# Designing a nanobody against methylglyoxal synthase

The target was methylglyoxal synthase, an enzyme that converts dihydroxyacetone phosphate into methylglyoxal. The binding site ran from a helix through a short loop toward the edge of a sheet, offering charged side chains, hydrophobic patches and exposed backbone.

Target sequence: MRNIVLIAHDAKKTDIIDWARFNRSALASKELFATRSTGEEIIAGVGLRVNLLRHGPEGGDAQVGAMIAEGKVDLLIFFWDPLSLHPHDVDVKALLRLAVLHDVPTACNHRTADFLISSPLYRDGGLPGEAAM

Starting nanobody sequence: QVQLQESGGGLVQAGGSLRLSCAASGRTGIPVAMGWFRQAPGKEREFVTAIIISKGKPNYADSVKGRFTISRDNAKNTAYLQMNSLKPEDTAVYYCAGYFLVSPDSPRVDPYWGQGTQVTVSS

Co-folded model of the target and the binder:
Amino acid sequence: MRNIVLIAHDAKKTDIIDWARFNRSALASKELFATRSTGEEIIAGVGLRVNLLRHGPEGGDAQVGAMIAEGKVDLLIFFWDPLSLHPHDVDVKALLRLAVLHDVPTACNHRTADFLISSPLYRDGGLPGEAAM
Amino acid sequence: QVQLQESGGGLVQAGGSLRLSCAASGRTGIPVAMGWFRQAPGKEREFVTAIIISKGKPNYADSVKGRFTISRDNAKNTAYLQMNSLKPEDTAVYYCAGYFLVSPDSPRVDPYWGQGTQVTVSS
């Protein structure tokens, strides 16, 4: 079972819900983790099973960072808002730094997330070069 | 362990109304969300509506917005789906979904599904 972490800033919650709904069958076989508000929206809007972390400002960002550092994150889906001046959400640079350091595949927009979730390298049974790519 | 039981399905003429109920019983933990999905023959199960308990605000699929209303009785752990202006394309098995925290020490939220209740809308 592969662990996917899902986070969206408030302005991007609709986008991540739409992505999750479009990819519901691919996500249904995965172990999903999300910060509290993002996870609640995915549960209620898509019907996927999600492990709820704390709200970002209440330690959820630290929980995600710890998971990355411990090698527990196989895919990070992080739809951050580039237009936000006063985010109450996860510190974008700190989390992305950890993802780079620990070689975690990361998508910050819908199109990149589609490429990652569809990759044979990520699918169950993941044989390199499988034609299902 | 949570058990969900739907009721209120049946046969109704187009333009009519039905009210579905979903009662949660057993060892119910902290509820996160309750909602409804439906599945017509030969189709995938699709989202209809859900309510996030902490926000109290419902979400609806576009196909039912304005016609269906979800509500919840917190004291009874029961969700309701009022279905008005029913159309033949609403014909499906309707499944209640309940999402509950497994334990205070675990972030895991487990989905629970009812057995389903048939709604048939005749033209």
């Amino acid at each position: 079972m592969r662990n996917i972490v899902l986070i969206a800033h408030d302005a991007k919650k609709t986008d991540i819900i739409d992505w999750a709904r479009f990819n519901r069958s691919a996500l249904a076989s995965k172990e999903l983790f999300a910060t509290r508000s993002t996870g609640e929206e995915i549960i209620a809007g898509v019907g996927l099973r999600v492990n709820l972390l704390r709200h970002g400002p209440e330690g959820g960002d630290a929980q995600v960072g710890a998971m990355i550092a411990e090698g527990k994150v196989d895919l990070l889906i992080f739809f951050w808002d580039p237009l936000s001046l006063h985010p109450h959400d996860v510190d974008v640079k700190a989390l992305l730094r950890l993802a780079v350091l620990h070689d975690v595949p990361t998508a910050c927009n819908h199109r990149t997330a589609d490429f990652l979730i569809s990759s044979p390298l990520y699918r169950d049974g993941g044989l390199p070069g499988e034609a299902a790519m | 362990q949570v058990q969900l039981q739907e009721s209120g399905g049946g046969l109704v003429q187009a333009g009519g109304s039905l009210r579905l109920s979903c009662a949660a019983s057993g060892r119910t933990g902290i509820p996160v969300a309750m909602g409804w999905f439906r599945q017509a023959p030969g189709k995938e199960r699709e989202f209809v509506t859900a309510i996030i308990i902490s926000k109290g605000k419902p979400n609806y699929a576009d196909s039912v917005k304005g016609r269906f209303t979800i509500s919840r009785d917190n004291a009874k752990n029961t969700a309701y789906l009022q279905m008005n202006s029913l159309k033949p394309e609403d014909t499906a098995v309707y499944y209640c979904a309940g999402y509950f925290l497994v334990s205070p020490d675990s972030p895991r939220v487990d989905p629970y599904w009812g057995q389903g209740t048939q709604v048939t809308v005749s033209s």

All structures and binding outcomes here were predicted by a model, and none was measured. Residues are numbered sequentially along each chain, without an antibody numbering scheme.

At the start, the nanobody's CDR2 lay against the target's helix at E40, E41 and A44, while framework residues F37 and F47 covered the target's G45 to G47. CDR3 reached the target's I43 and the stretch from R49 to L52, which CDR1 also touched. Each design was made from, and compared with, the best one so far, called the current lead.

## Design 1: positions 105 and 107

Let's talk about D to N at position 105 and P to I at position 107, both in CDR3. Together they helped predicted binding.

Position 105 had no lasting contact with the target in either form. P107 had rested against the target's N51 and formed a backbone-to-backbone hydrogen bond with L52. I107 kept both and added contact with the target's F33, L52 and L53, a hydrophobic patch well suited to a branched, nonpolar side chain.

Elsewhere, the binder's K57 gained a salt bridge to the target's E41, while hydrogen bonds from the binder's S54 to E40 and V109 to V50 disappeared. This design alone could not divide the credit between its mutations. Both were carried forward in the new lead.

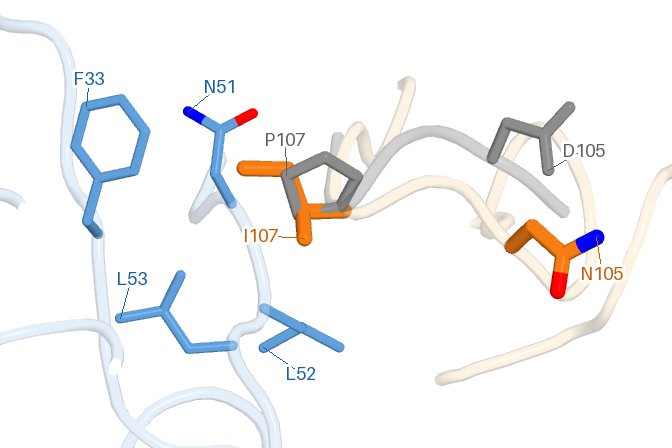
P to I at position 107 and D to N at position 105 are shown near target F33, N51, L52 and L53, with old side chains gray, new ones orange and target residues blue. The close-ups each come from a single predicted structure, whose polar contacts are dashed; a bond that most other predictions lack is treated as absent in the text.

## Design 2: position 99

On this prediction, Y to R at position 99 would have made binding much weaker.

In the current lead, Y99 of CDR3 lay against the target's I43 and G47 and hydrogen-bonded to the backbone of G47. With arginine, the model could not place the nanobody reliably. Losing the broad aromatic ring was a plausible cause, and a positive charge near the target's R49 may have added to the cost. Y99 was kept.

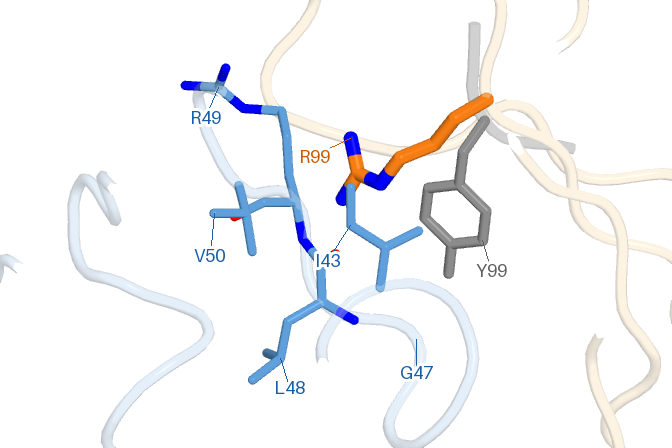
Y to R at position 99 is laid onto the earlier design's pose, with target I43, G47, L48, R49 and V50.

## Design 3: position 34

Predicted affinity for the variant with M to E at position 34 went down sharply.

Neither side chain at this CDR1 position made steady contact with the target. The salt bridge from the binder's K57 to the target's E41 was lost and the binder's V109 regained its backbone bond to V50, but these shifts hardly explained so large a drop. Position 34 usually points into a nanobody's core, where a buried charge could disturb the support for the binding loops. The mutation was discarded.

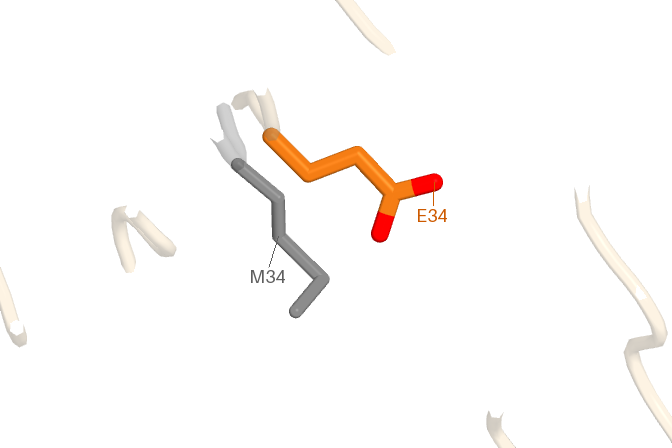
M to E at position 34 is shown, with no target residue close enough to draw.

## Design 4: position 99

With Y to Q at position 99, predicted engagement with the target faded greatly.

Glutamine can form hydrogen bonds, but it has no ring to lay against the target's I43 and G47, and the model again found no dependable binding arrangement. Because glutamine is neutral, charge repulsion could not account for both results at this position. The simpler inference was that tyrosine's size and flat surface mattered. The current lead stood.

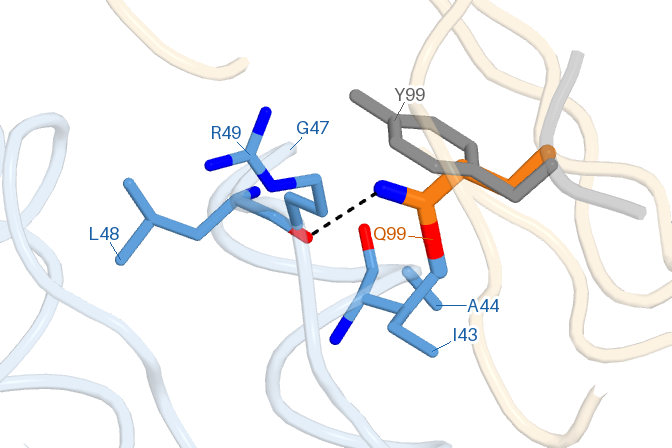
Y to Q at position 99 is shown with target I43, A44, G47, L48 and R49.

## Design 5: position 107

The model suggested that I to W at position 107 left affinity lower than before.

W107 kept the backbone bond to the target's L52 and still touched F33, N51 and L52, but it no longer reached L53. The binder's V32 also lost contact with the target's L52. The large, rigid ring probably fitted this patch less closely than isoleucine, so more hydrophobic bulk was not an advantage. I107 stayed.

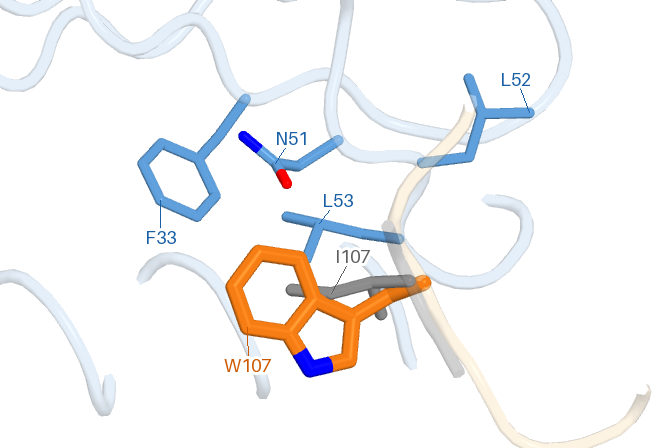
I to W at position 107 is shown with target F33, N51, L52 and L53.

## Design 6: position 32

Now, when it came to V to Y at position 32, predicted binding got worse.

V32 in CDR1 had touched only the target's L52. Tyrosine kept that contact, reached I43 and E40, and hydrogen-bonded to E40. The binder's K55 also gained a salt bridge to that glutamate. However, the binder's I52 lost its contacts with the target's E41 and A44. The larger side chain may have nudged CDR2 off the helix, a reminder that local gains can carry costs nearby. Valine was retained.

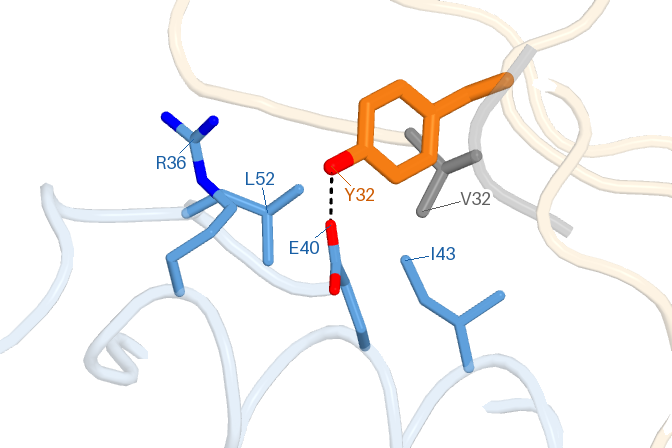
V to Y at position 32 is shown with target R36, E40, I43 and L52.

## Design 7: position 107

Let's talk about I to P at position 107, which restored the starting residue. It hurt predicted binding.

Proline kept the backbone bond and side-chain contact with the target's L52 but gave up F33, N51 and L53. The salt bridge from the binder's K57 to the target's E41 also disappeared. Since N105 was still present, this comparison isolated position 107 and showed that isoleucine contributed in its own right, probably by covering more of the hydrophobic patch. The current lead was unchanged.

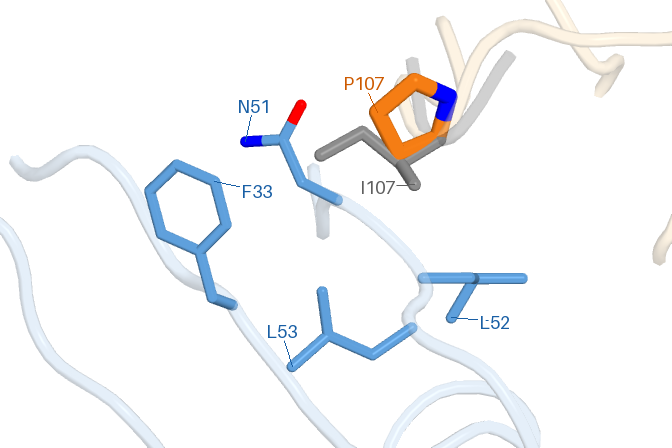
I to P at position 107 is shown with target F33, N51, L52 and L53.

## Design 8: positions 107 and 109

On this prediction, I to L at position 107 together with V to Q at position 109 would have made binding far weaker.

In the current lead, the binder's V109 sat against the target's V50 and L52 and made a backbone hydrogen bond with R49. The double mutant had no reliable placement on the target. Glutamine put a polar group into nonpolar surroundings, while leucine changed the shape that fitted against the target's F33 and L53. Either or both could have been responsible, and neither was kept.

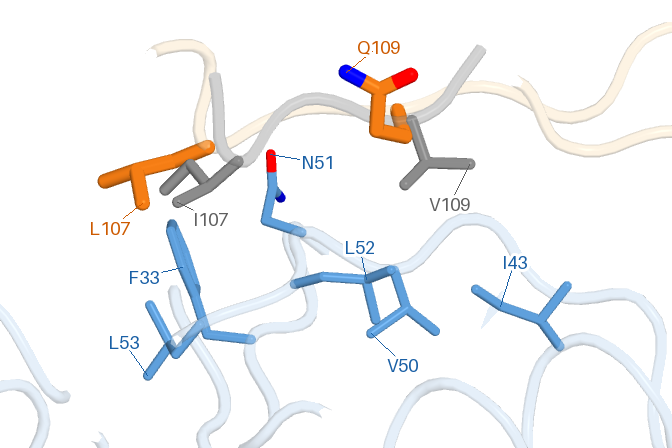
I to L at position 107 and V to Q at position 109 are shown with target F33, I43, V50, N51, L52 and L53.

## Design 9: position 109

Predicted affinity for the variant with V to M at position 109 went down steeply.

Methionine is hydrophobic, yet the model could not settle on a bound position for this design either. Both replacements tried here were longer than valine and lacked its branch next to the backbone. The space beside the target's V50 and L52 therefore seemed to favor a compact side chain, perhaps one that also held CDR3 extended. V109 remained.

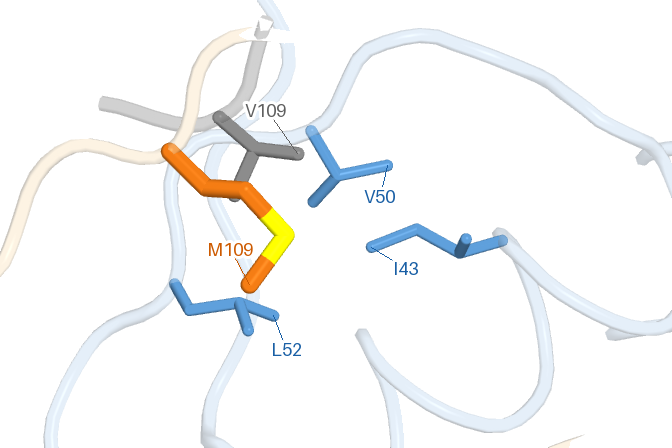
V to M at position 109 is shown with target I43, V50 and L52.

## Design 10: position 100

With F to Y at position 100, predicted engagement with the target intensified.

This CDR3 residue had no persistent target contact before or after, and the only change elsewhere was that the binder's I107 stopped touching the target's N51. The contacts did not explain the gain, although the added hydroxyl might have helped to organize the loop. Y100 was carried forward in the new lead.

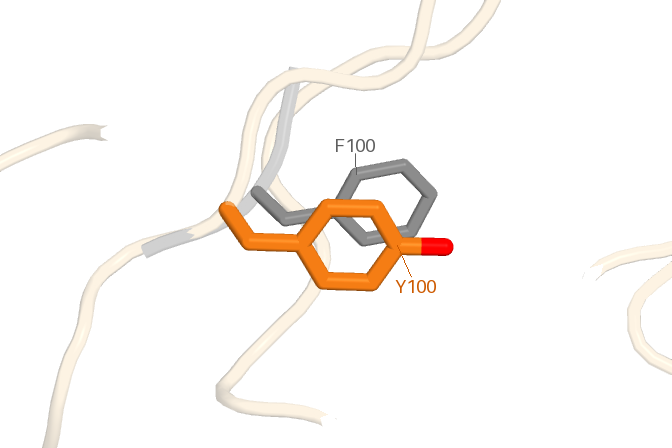
F to Y at position 100 is shown, with no target residue close enough to draw.

## Design 11: position 111

The model suggested that P to Q at position 111 left affinity higher than before.

Both proline and glutamine at this CDR3 position lay against the target's R49, and the binder's V109 gained a contact with the target's N51. Removing proline's backbone constraint may have let the loop settle closer, with a neutral polar side chain making a suitable neighbor for arginine. This design became the current lead.

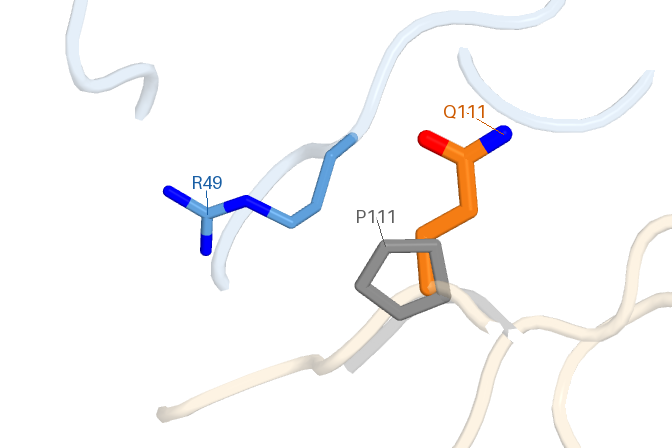
P to Q at position 111 is shown with target R49.

## Design 12: position 99

Now, when it came to Y to R at position 99 in the updated lead, predicted binding got much worse.

By this stage the binder's Y99 rested against the target's I43 and R49. Arginine once more left the model without a trustworthy complex. The mutations at positions 100 and 111 had apparently not relieved the dependence on this ring, and tyrosine stayed.

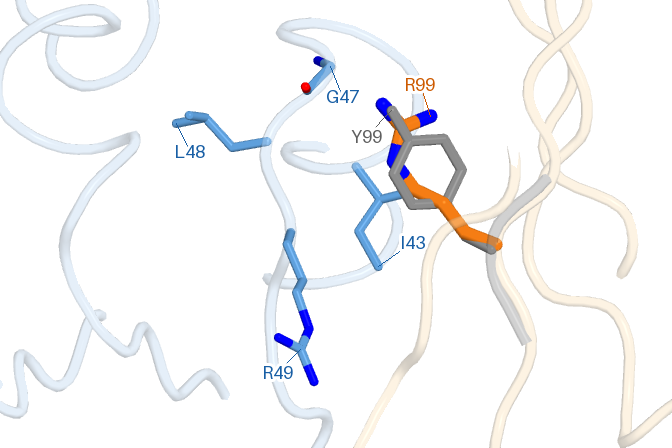
Y to R at position 99 is shown with target I43, G47, L48 and R49.

## Design 13: position 57

Let's talk about K to H at position 57. It made little difference to predicted binding.

K57 in CDR2 had lain against the target's E41 and formed a salt bridge with it. Histidine made no steady target contact, while the binder's Y99 regained contact with the target's G47. The salt bridge thus appeared dispensable, as exposed ion pairs often are when water competes for both charges. The current lead kept K57.

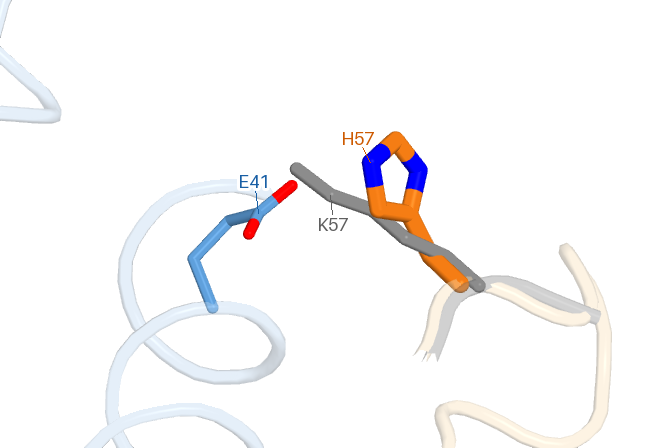
K to H at position 57 is shown with target E41.

## Design 14: position 106

On this prediction, S to T at position 106 would have left binding about the same.

Both residues at this CDR3 position only grazed the target's L52, so threonine's extra methyl group probably had little surface to cover. The mutation was not adopted.

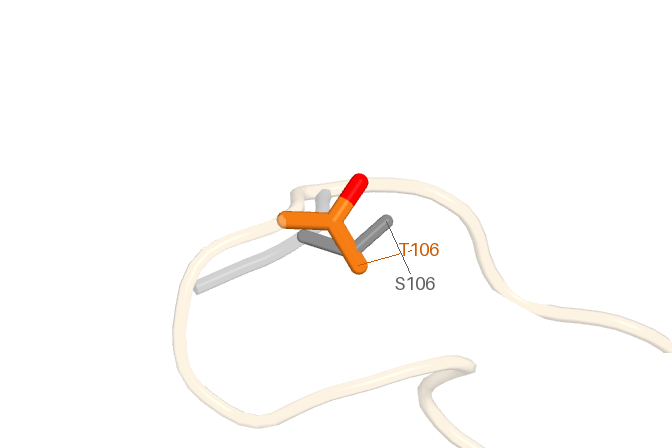
S to T at position 106 is shown, with no target residue close enough to draw.

## Design 15: positions 56 and 101

Predicted affinity for the variant with G to N at position 56 and L to Q at position 101 stayed roughly the same.

Position 56 in CDR2 had no stable target contact in either form. L101 in CDR3 had brushed the target's R36 and L52, whereas Q101 hydrogen-bonded to R36. That bond may have merely replaced bonds to water, though the two mutations could also have offset each other. Neither was carried forward.

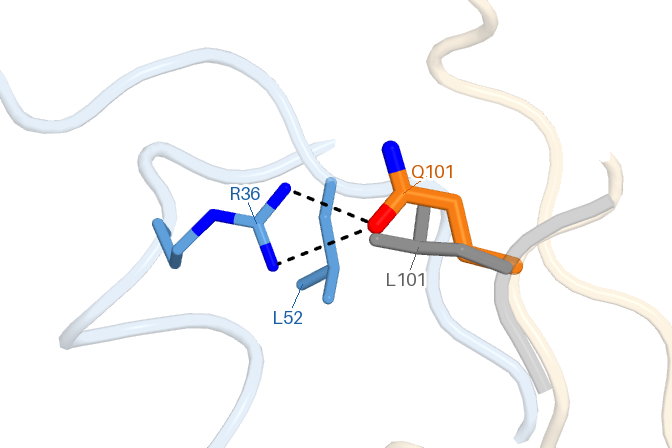
L to Q at position 101 is shown with target R36 and L52.

## What the predictions favored

The best was design 11, which combined F to Y at position 100, D to N at position 105, P to I at position 107 and P to Q at position 111. Its predicted binding was far better than that of the starting nanobody, and its interface was modelled with confidence.

Final sequence: QVQLQESGGGLVQAGGSLRLSCAASGRTGIPVAMGWFRQAPGKEREFVTAIIISKGKPNYADSVKGRFTISRDNAKNTAYLQMNSLKPEDTAVYYCAGYYLVSPNSIRVDQYWGQGTQVTVSS

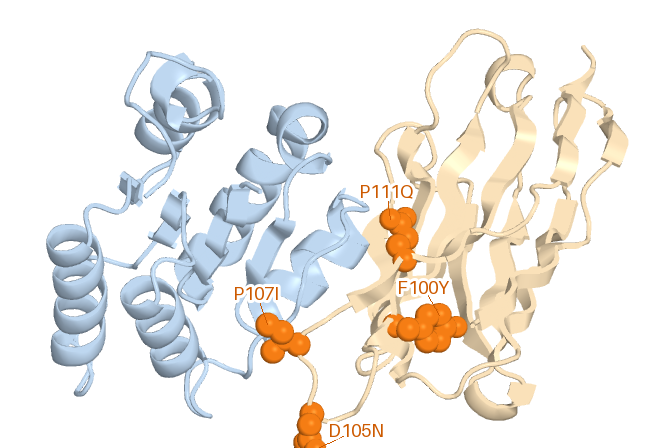
The final complex is shown with the target pale blue, the binder pale orange and the side chains that differ from the start as orange spheres.

The predictions favored closely fitted side chains at three CDR3 positions: tyrosine at 99 against the target's I43 and R49, isoleucine at 107 over F33, L52 and L53, and a compact valine at 109 beside V50 and L52. Backbone hydrogen bonds with the target's R49, N51 and L52 accompanied this packing. Glutamine was preferred to proline at binder position 111, and tyrosine to phenylalanine at 100, the latter without direct contact.

Around CDR3, the binder's small V32 met the target's L52. The binder's F37, F47, A50, I52 and N59 covered the helix and the start of the loop, though their roles were not tested by mutation. Binder positions 56, 57, 101 and 106 seemed tolerant of the replacements tried.

The predictions argued against removing the ring at binder position 99, lengthening the side chain at 109, using tryptophan or proline at 107, adding bulk at 32 or placing a charge at 34. Overall, they favored a close nonpolar fit and backbone pairing over additional side-chain hydrogen bonds and salt bridges.